# Side-chain replacements in a nanobody against a pyrroline-5-carboxylate reductase domain protein

The target was the pyrroline-5-carboxylate reductase catalytic N-terminal domain-containing protein from Enterobacterales.

Target sequence: MKRTGILGLDALTEALVRDLFLADPDAQVFLSPGTGERAQRLSQEFPCWTLEDPQALVDEVDVLIISSDAASRPELYDRVQLRRALNLVSLVPEVSSQALRKCFRQAE

Starting nanobody, numbered sequentially along the chain: QLQLVESGGGLVQAGGSLRLSCTASGSTLSMGWFRQGPGKEREFVAYIFLMSGLAYYADSVKGRFTISRDNAKNTLYLQMNSLKSEDTAVYYCAALALGSGLLEVWGKGTRVTVSS

Computed backbone of the complex, before any changes:
């Protein structure tokens, strides 16, 4: 089972997590950060893992979902490295996954 | 490999209506519509989460566009009413599919032209 990471939570990514668990109750979902109201709500309803360090999230997962919440945080672009093998999915309106990948630091 | 095929684009007068369709060749978790107007970046239009039925819309289309799904036909629809010249774009269907993990898939697009 592939592990799915959610970087930042907003209405769209919360809806995605709910839909994913409805489709697959055994989904392996990791959230960062774990401290917001949406993350707390999801963790109480579903067996999500939370990781406060966004790099720890990236290192843990096979698929990374980028939210508008995360995309609006400029410090993440400087602090987070994306490895080439990571499957990146954008839930940021008007920004493709290819464009988002260019904003982050690259790792091997 | 999941494939998405859009249809229903065409030429329509301002104030008119058009219905776009997107047929998926396999199961999807969520589906949506995006568009790219001339000289513009691709923008979000509408999105629906298929298990919950929740739908989301860009502010520019709220009240005019309706996203829906026919599960029996594995087909996503976009009903576009009160069309404006600003709605002229290539409309793309996109989906997240659940396989061994989440996979993002895009259709080739269908052109909508709104004439004044």

Every structure and binding outcome described here was computed rather than measured.

1. The first candidate was Gly101Ala/Leu102Phe. In the starting nanobody, the initial reference, Gly101 grazed target Lys2 and Leu102 made a backbone hydrogen bond to target Asn87. Predicted affinity decreased sharply, and no reliable pose emerged. Either larger side chain may have crowded the interface.

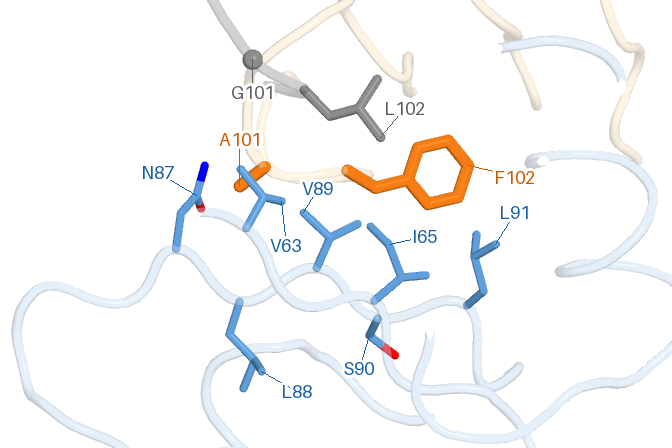
Gly101Ala/Leu102Phe overlaid on the reference pose near target Val63, Ile65 and Asn87, with old side chains gray, new ones orange and target residues blue. These views use one predicted model apiece and draw its polar contacts as dashes; only those that persist from model to model count as bonds in the text.

2. Leu102Gly removed the side chain from the residue bonded to target Asn87. Against the reference, it was predicted to leave a far poorer binder, with no dependable pose. Glycine can still form backbone hydrogen bonds, so leucine probably contributed nonpolar bulk or restrained the loop.

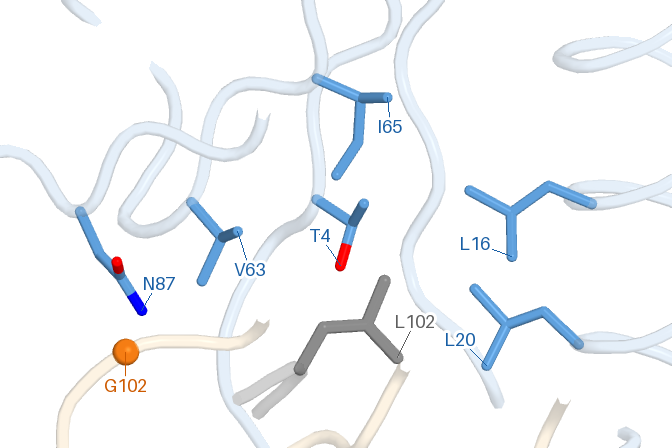
Leu102Gly overlaid on the reference pose near target Leu20, Val63, Ile65 and Asn87.

3. Ser100Asp replaced a serine that only brushed target Lys2. Of the two designs, the better predicted binder was the candidate, which became the reference. Asp100 rested against Lys2, plausibly favored by their opposite charges, and binder Leu102 gained contact with target Leu20.

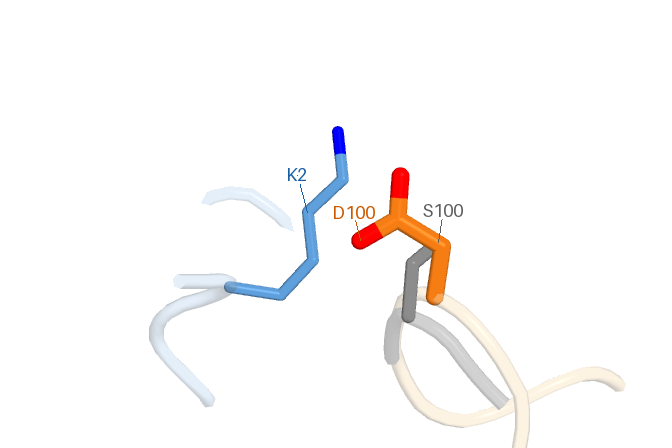
Ser100Asp beside target Lys2.

4. Leu29Phe enlarged a residue lying against target Leu16, Asp19 and Leu20. Computed affinity decreased. Phe29 kept those partners and reached target Ala23, but binder Asp100 left target Lys2, and binder Leu96 shifted from target Val89 to Leu91. The ring may have nudged the rest of the interface out of place.

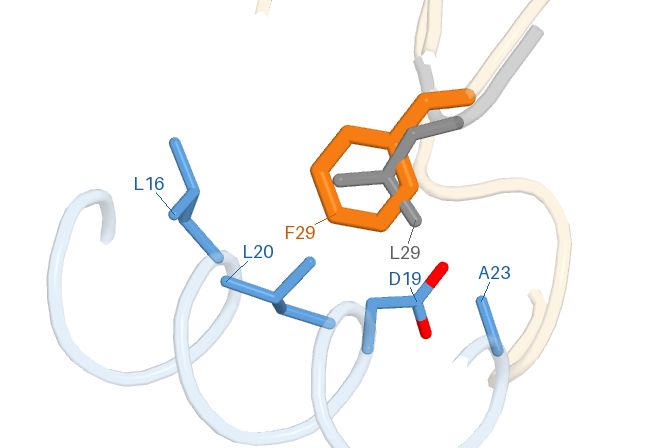
Leu29Phe with target Leu16, Asp19, Leu20 and Ala23.

5. Gly99Ala/Leu103Tyr changed a glycine with no consistent target contact and a leucine that skimmed target Asn87. The pair was predicted to make a better binder and was carried forward. Neither position gained contacts, although binder Leu98 renewed its starting contact with target Leu20. A steadier loop was one possible reason, but neither replacement could be credited alone.

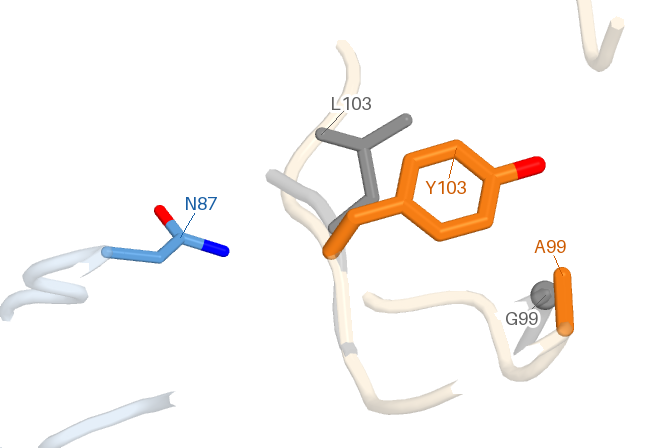
Gly99Ala/Leu103Tyr with target Asn87.

6. Phe49Asn/Asp100Tyr replaced the ring covering target Leu12, Ala15, Leu16 and Asp19, along with the aspartate beside target Lys2. The better predicted binder was the reference, by a wide margin. The candidate could not be placed confidently. A small, polar asparagine probably suited this largely nonpolar helix face poorly, though losing the charge at position 100 may also have mattered.

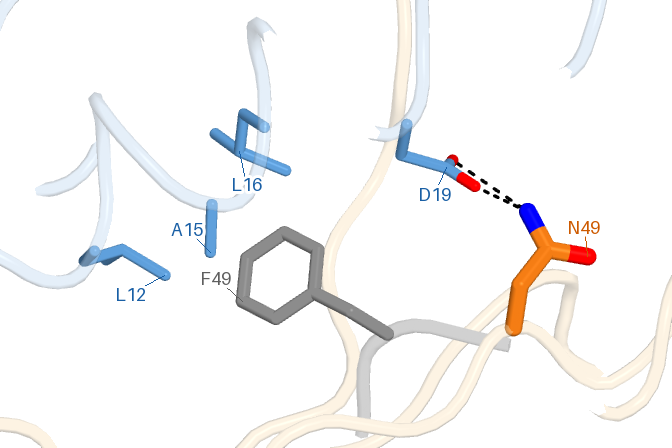
Phe49Asn with target Leu12, Ala15, Leu16 and Asp19.

7. Met51Leu/Glu104Met altered separate parts of the interface. Met51 had lain against target Asp19 and Leu22, with a backbone hydrogen bond to Asp19, while Glu104 had hydrogen-bonded to target Ser97. Modelled affinity fell steeply, and the pose was uncertain. Methionine was unlikely to reproduce glutamate's hydrogen bond, but either replacement could have contributed.

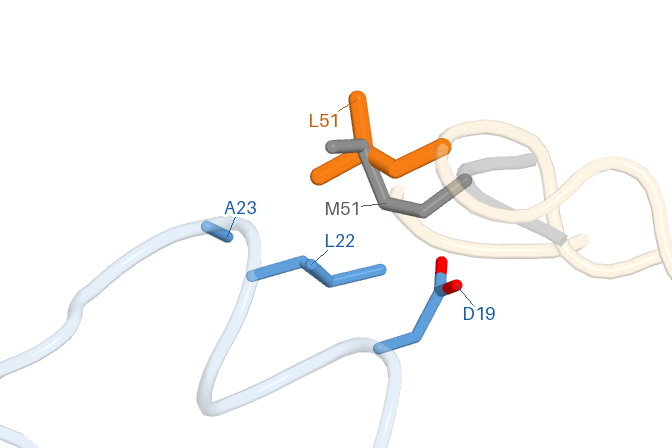
Met51Leu with target Asp19, Leu22 and Ala23.

8. Met51Lys put a positive charge where methionine had touched target Asp19 and Leu22. It was predicted to leave a much poorer binder than the reference. Lys51 retained those contacts and the backbone bond and added target Ala23, while binder Leu29 lost target Leu16. These small shifts hardly explained so large a drop; stripping water from a charged group beside nonpolar residues may have been costly.

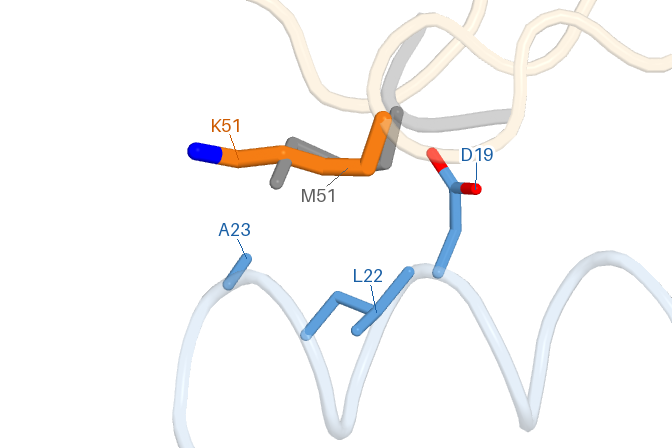
Met51Lys with target Asp19, Leu22 and Ala23.

9. Phe49Tyr/Glu104Val added a hydroxyl to the ring on target Leu12, Ala15, Leu16 and Asp19, and replaced the partner of target Ser97. Of the two designs, the reference was expected to bind far better. No trustworthy pose was found. The hydroxyl may have fitted badly, or valine's inability to hydrogen-bond through its side chain may have been enough.

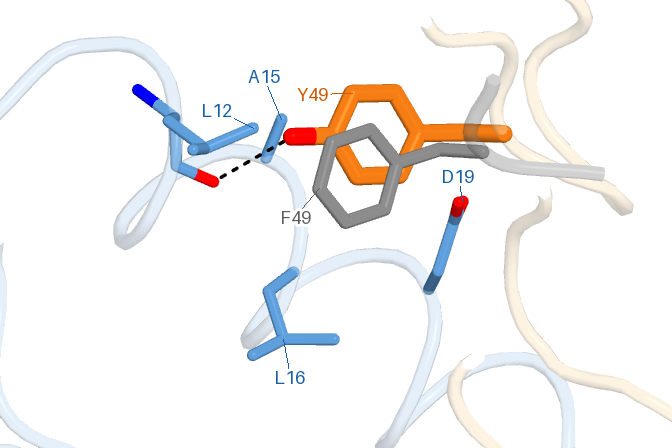
Phe49Tyr with target Leu12, Ala15, Leu16 and Asp19.

10. Met31Ser/Met51Leu changed one methionine without a lasting target contact and another that met target Asp19 and Leu22. Predicted affinity decreased greatly. Ser31 stayed clear of the target and Leu51 preserved the old contacts, yet binder Leu29 lost target Leu16. Met31 might have supported the binding loops from within, although its effect was not isolated.

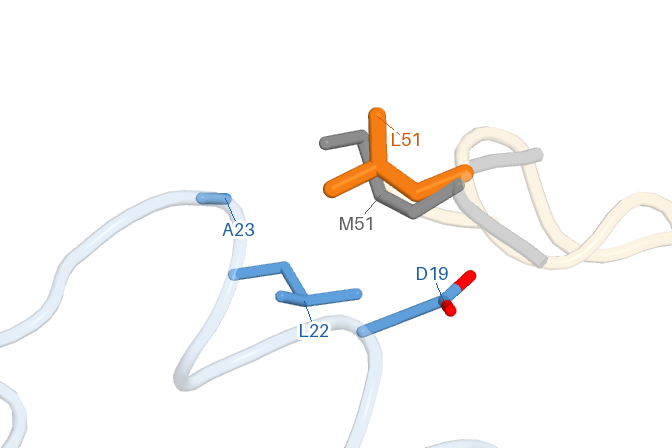
Met51Leu beside target Asp19, Leu22 and Ala23.

11. Glu104Met, on its own, replaced the glutamate bonded to target Ser97. Against the reference, it was predicted to give a far poorer binder. Met104 lost that bond and only brushed target Ser90 and Leu91, while binder Glu41 came against target Glu94. The polar interaction therefore appeared important, and its loss could have accounted for much of the decline in candidates 7 and 9.

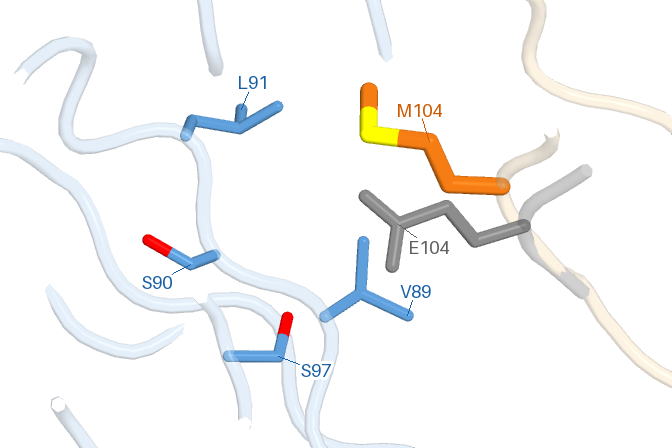
Glu104Met with target Val89, Ser90, Leu91 and Ser97.

12. Leu98Ile reshaped a side chain resting on target Leu20. The better binder in the prediction was the reference. Ile98 still met Leu20, so the contacts offered no explanation. Branching closer to the backbone may have suited the loop less well.

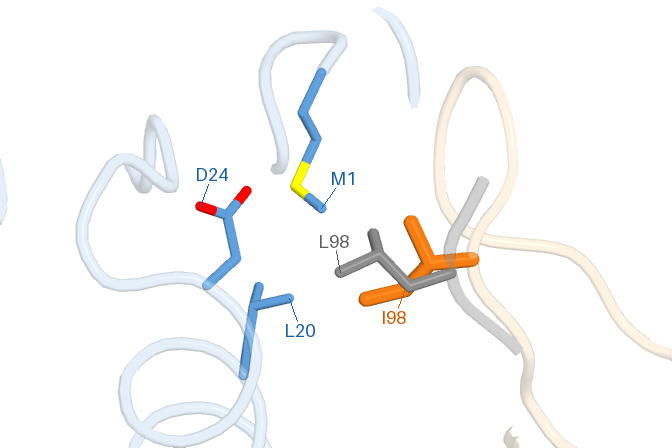
Leu98Ile with target Met1, Leu20 and Asp24.

13. Gly101Gln/Leu102Tyr replaced the glycine grazing target Lys2 and the leucine that touched target Leu20 and made a backbone bond to target Asn87. Computed affinity dropped sharply, leaving no reliable pose. Together with candidates 1 and 2, this suggested a preference for a medium-sized aliphatic residue at 102, though both aromatic replacements had come with the loss of Gly101.

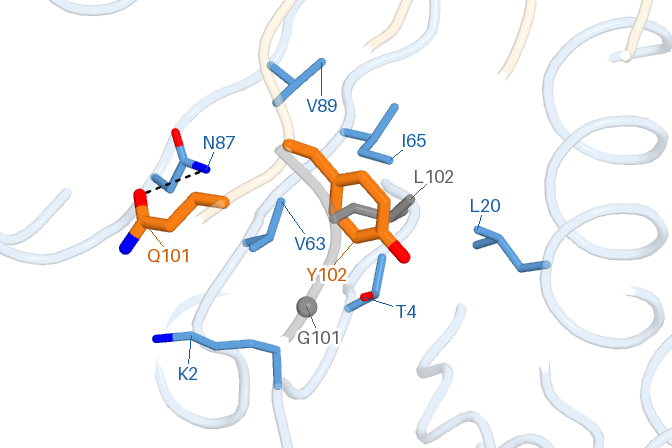
Gly101Gln/Leu102Tyr with target Lys2, Leu20, Val63, Ile65 and Asn87.

14. Leu29Gly/Phe49His changed residues that shared target Leu16 and Asp19, with Leu29 also reaching target Leu20 and Phe49 target Leu12 and Ala15. The pair was predicted to leave a much weaker binder, whose placement was uncertain. Removing one side chain and making the other more polar probably uncovered much of the helix's nonpolar face.

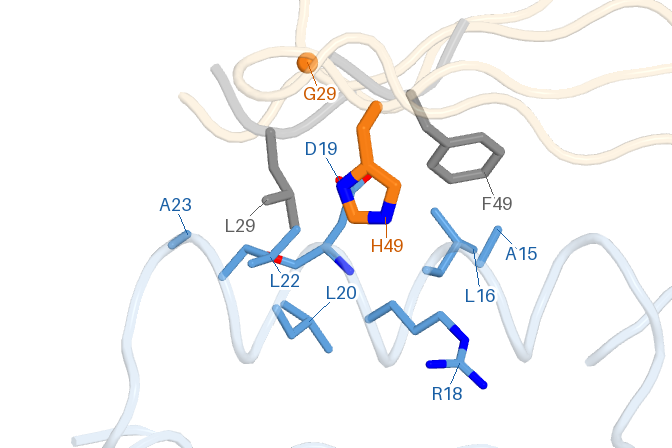
Leu29Gly/Phe49His with target Ala15, Leu16, Asp19 and Leu20.

15. Leu98Asp/Glu104Ala replaced the leucine on target Leu20 and the glutamate bonded to target Ser97. Of the two designs, the reference was by far the better predicted binder. The candidate had no convincing pose. A charge beside Leu20 and a side chain unable to bond to Ser97 were both plausible causes.

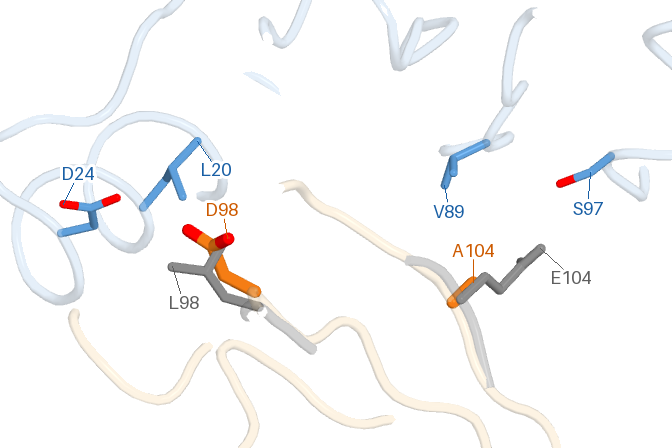
Leu98Asp/Glu104Ala overlaid on the reference pose near target Leu20, Asp24, Val89 and Ser97.

16. Met51Leu/Ala97Val changed the methionine on target Asp19 and Leu22 and an alanine with no regular target partner. Modelled affinity decreased. Leu51 kept the backbone bond and packing and added target Ala23, while Val97 found no steady partner. The contacts did not explain the loss. Every candidate with Leu51 had fared worse, hinting that flexible methionine fitted better, but leucine was never tried alone.

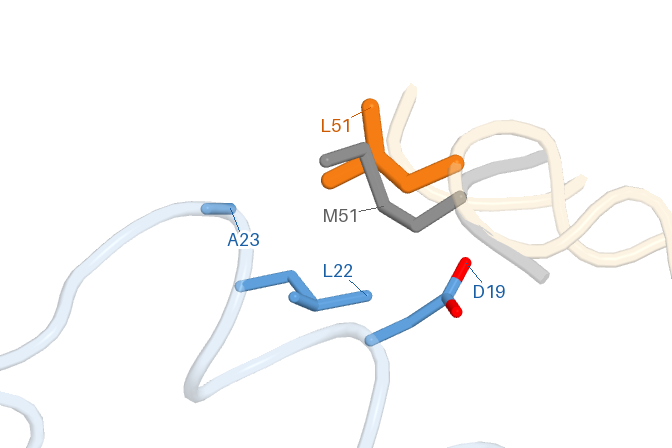
Met51Leu near target Asp19, Leu22 and Ala23.

17. Leu50Met/Leu96Val replaced one leucine with a backbone hydrogen bond to target Asp19 and another lying against target Leu16 and Val89. The pair was predicted to make a better binder and became the reference. Met50 kept its bond, and Val96 kept only Val89. Binder Tyr47 gained target Leu91, binder Met51 reached target Ala23, and binder Glu104 added a hydrogen bond to the backbone of target Ser90, although binder Leu98 left target Leu20. The smaller valine may have let its neighbors settle closer, but Met50 could also have contributed.

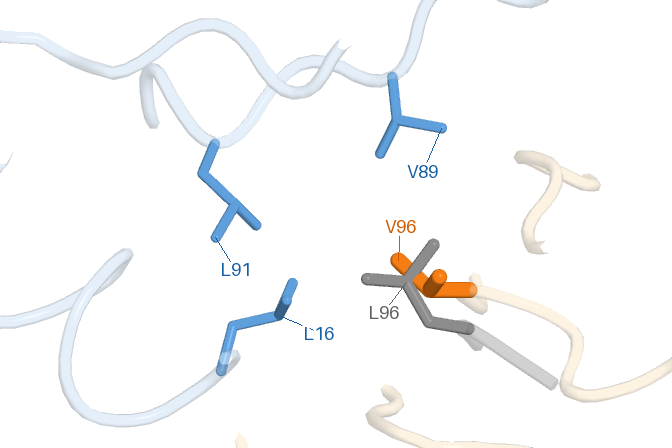
Leu96Val with target Leu16, Val89 and Leu91.

18. Asp100Phe/Gly101Pro changed the aspartate on target Lys2 and the glycine skimming target Lys2 and Val63. Neither design was predicted to be the better binder, so the reference stayed. Phe100 met target Lys2 and Asp24, and Pro101 met target Lys2, Asp62 and Val63. Binder Leu98 and Leu102 gained target Ala23 and Val63, respectively, while binder Val96 lost target Val89. The added packing may only have offset that loss and the missing charge attraction.

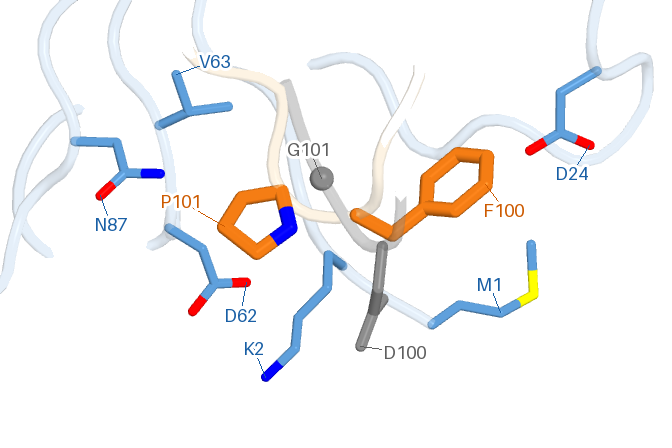
Asp100Phe/Gly101Pro with target Lys2, Asp24, Asp62 and Val63.

The best design was candidate 17, which carried Leu50Met/Leu96Val/Gly99Ala/Ser100Asp/Leu103Tyr. It was predicted to bind far better than the starting nanobody, with a confidently modelled interface.

Final sequence: QLQLVESGGGLVQAGGSLRLSCTASGSTLSMGWFRQGPGKEREFVAYIFMMSGLAYYADSVKGRFTISRDNAKNTLYLQMNSLKSEDTAVYYCAAVALADGLYEVWGKGTRVTVSS

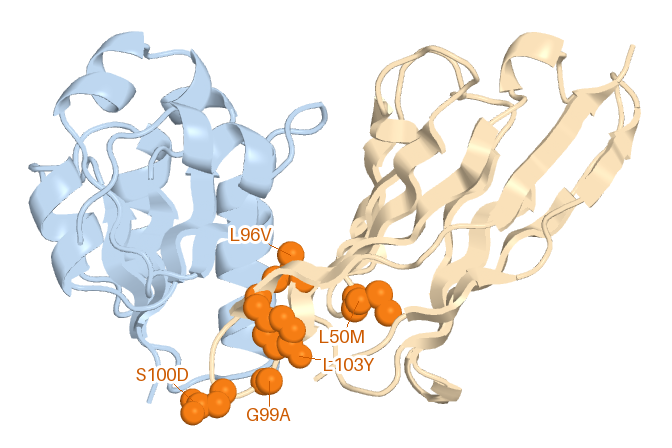
The whole final complex, with the target pale blue, the binder pale orange and side chains that differ from the start as orange spheres.

The predictions favored nonpolar cover over the target helix from Leu12 to Ala23, supplied by binder Leu29, Phe49, Met51, Tyr56 and Leu102. Within that patch, target Asp19 took backbone hydrogen bonds from binder positions 50 to 52 and a side-chain bond from Ser52. Alongside it, binder Val96 and Tyr47 covered target Val89 and Leu91, and binder Phe34 and Phe44 met target Pro93.

Single replacements gave the clearest predicted preferences: leucine at binder positions 29, 98 and 102, uncharged methionine at 51, and glutamate at 104 to bond with target Ser97 and the Ser90 backbone. Aspartate at 100 outperformed serine beside target Lys2, although phenylalanine paired with Pro101 did about as well. Ala99 with Tyr103, and Met50 with Val96, were supported only as pairs.

The predictions argued against a nonpolar residue at 104, lysine at 51, phenylalanine at 29, isoleucine at 98 and glycine at 102. With less certainty, because other replacements always accompanied them, they also disfavored aromatic residues at 102 and more polar substitutes for Phe49.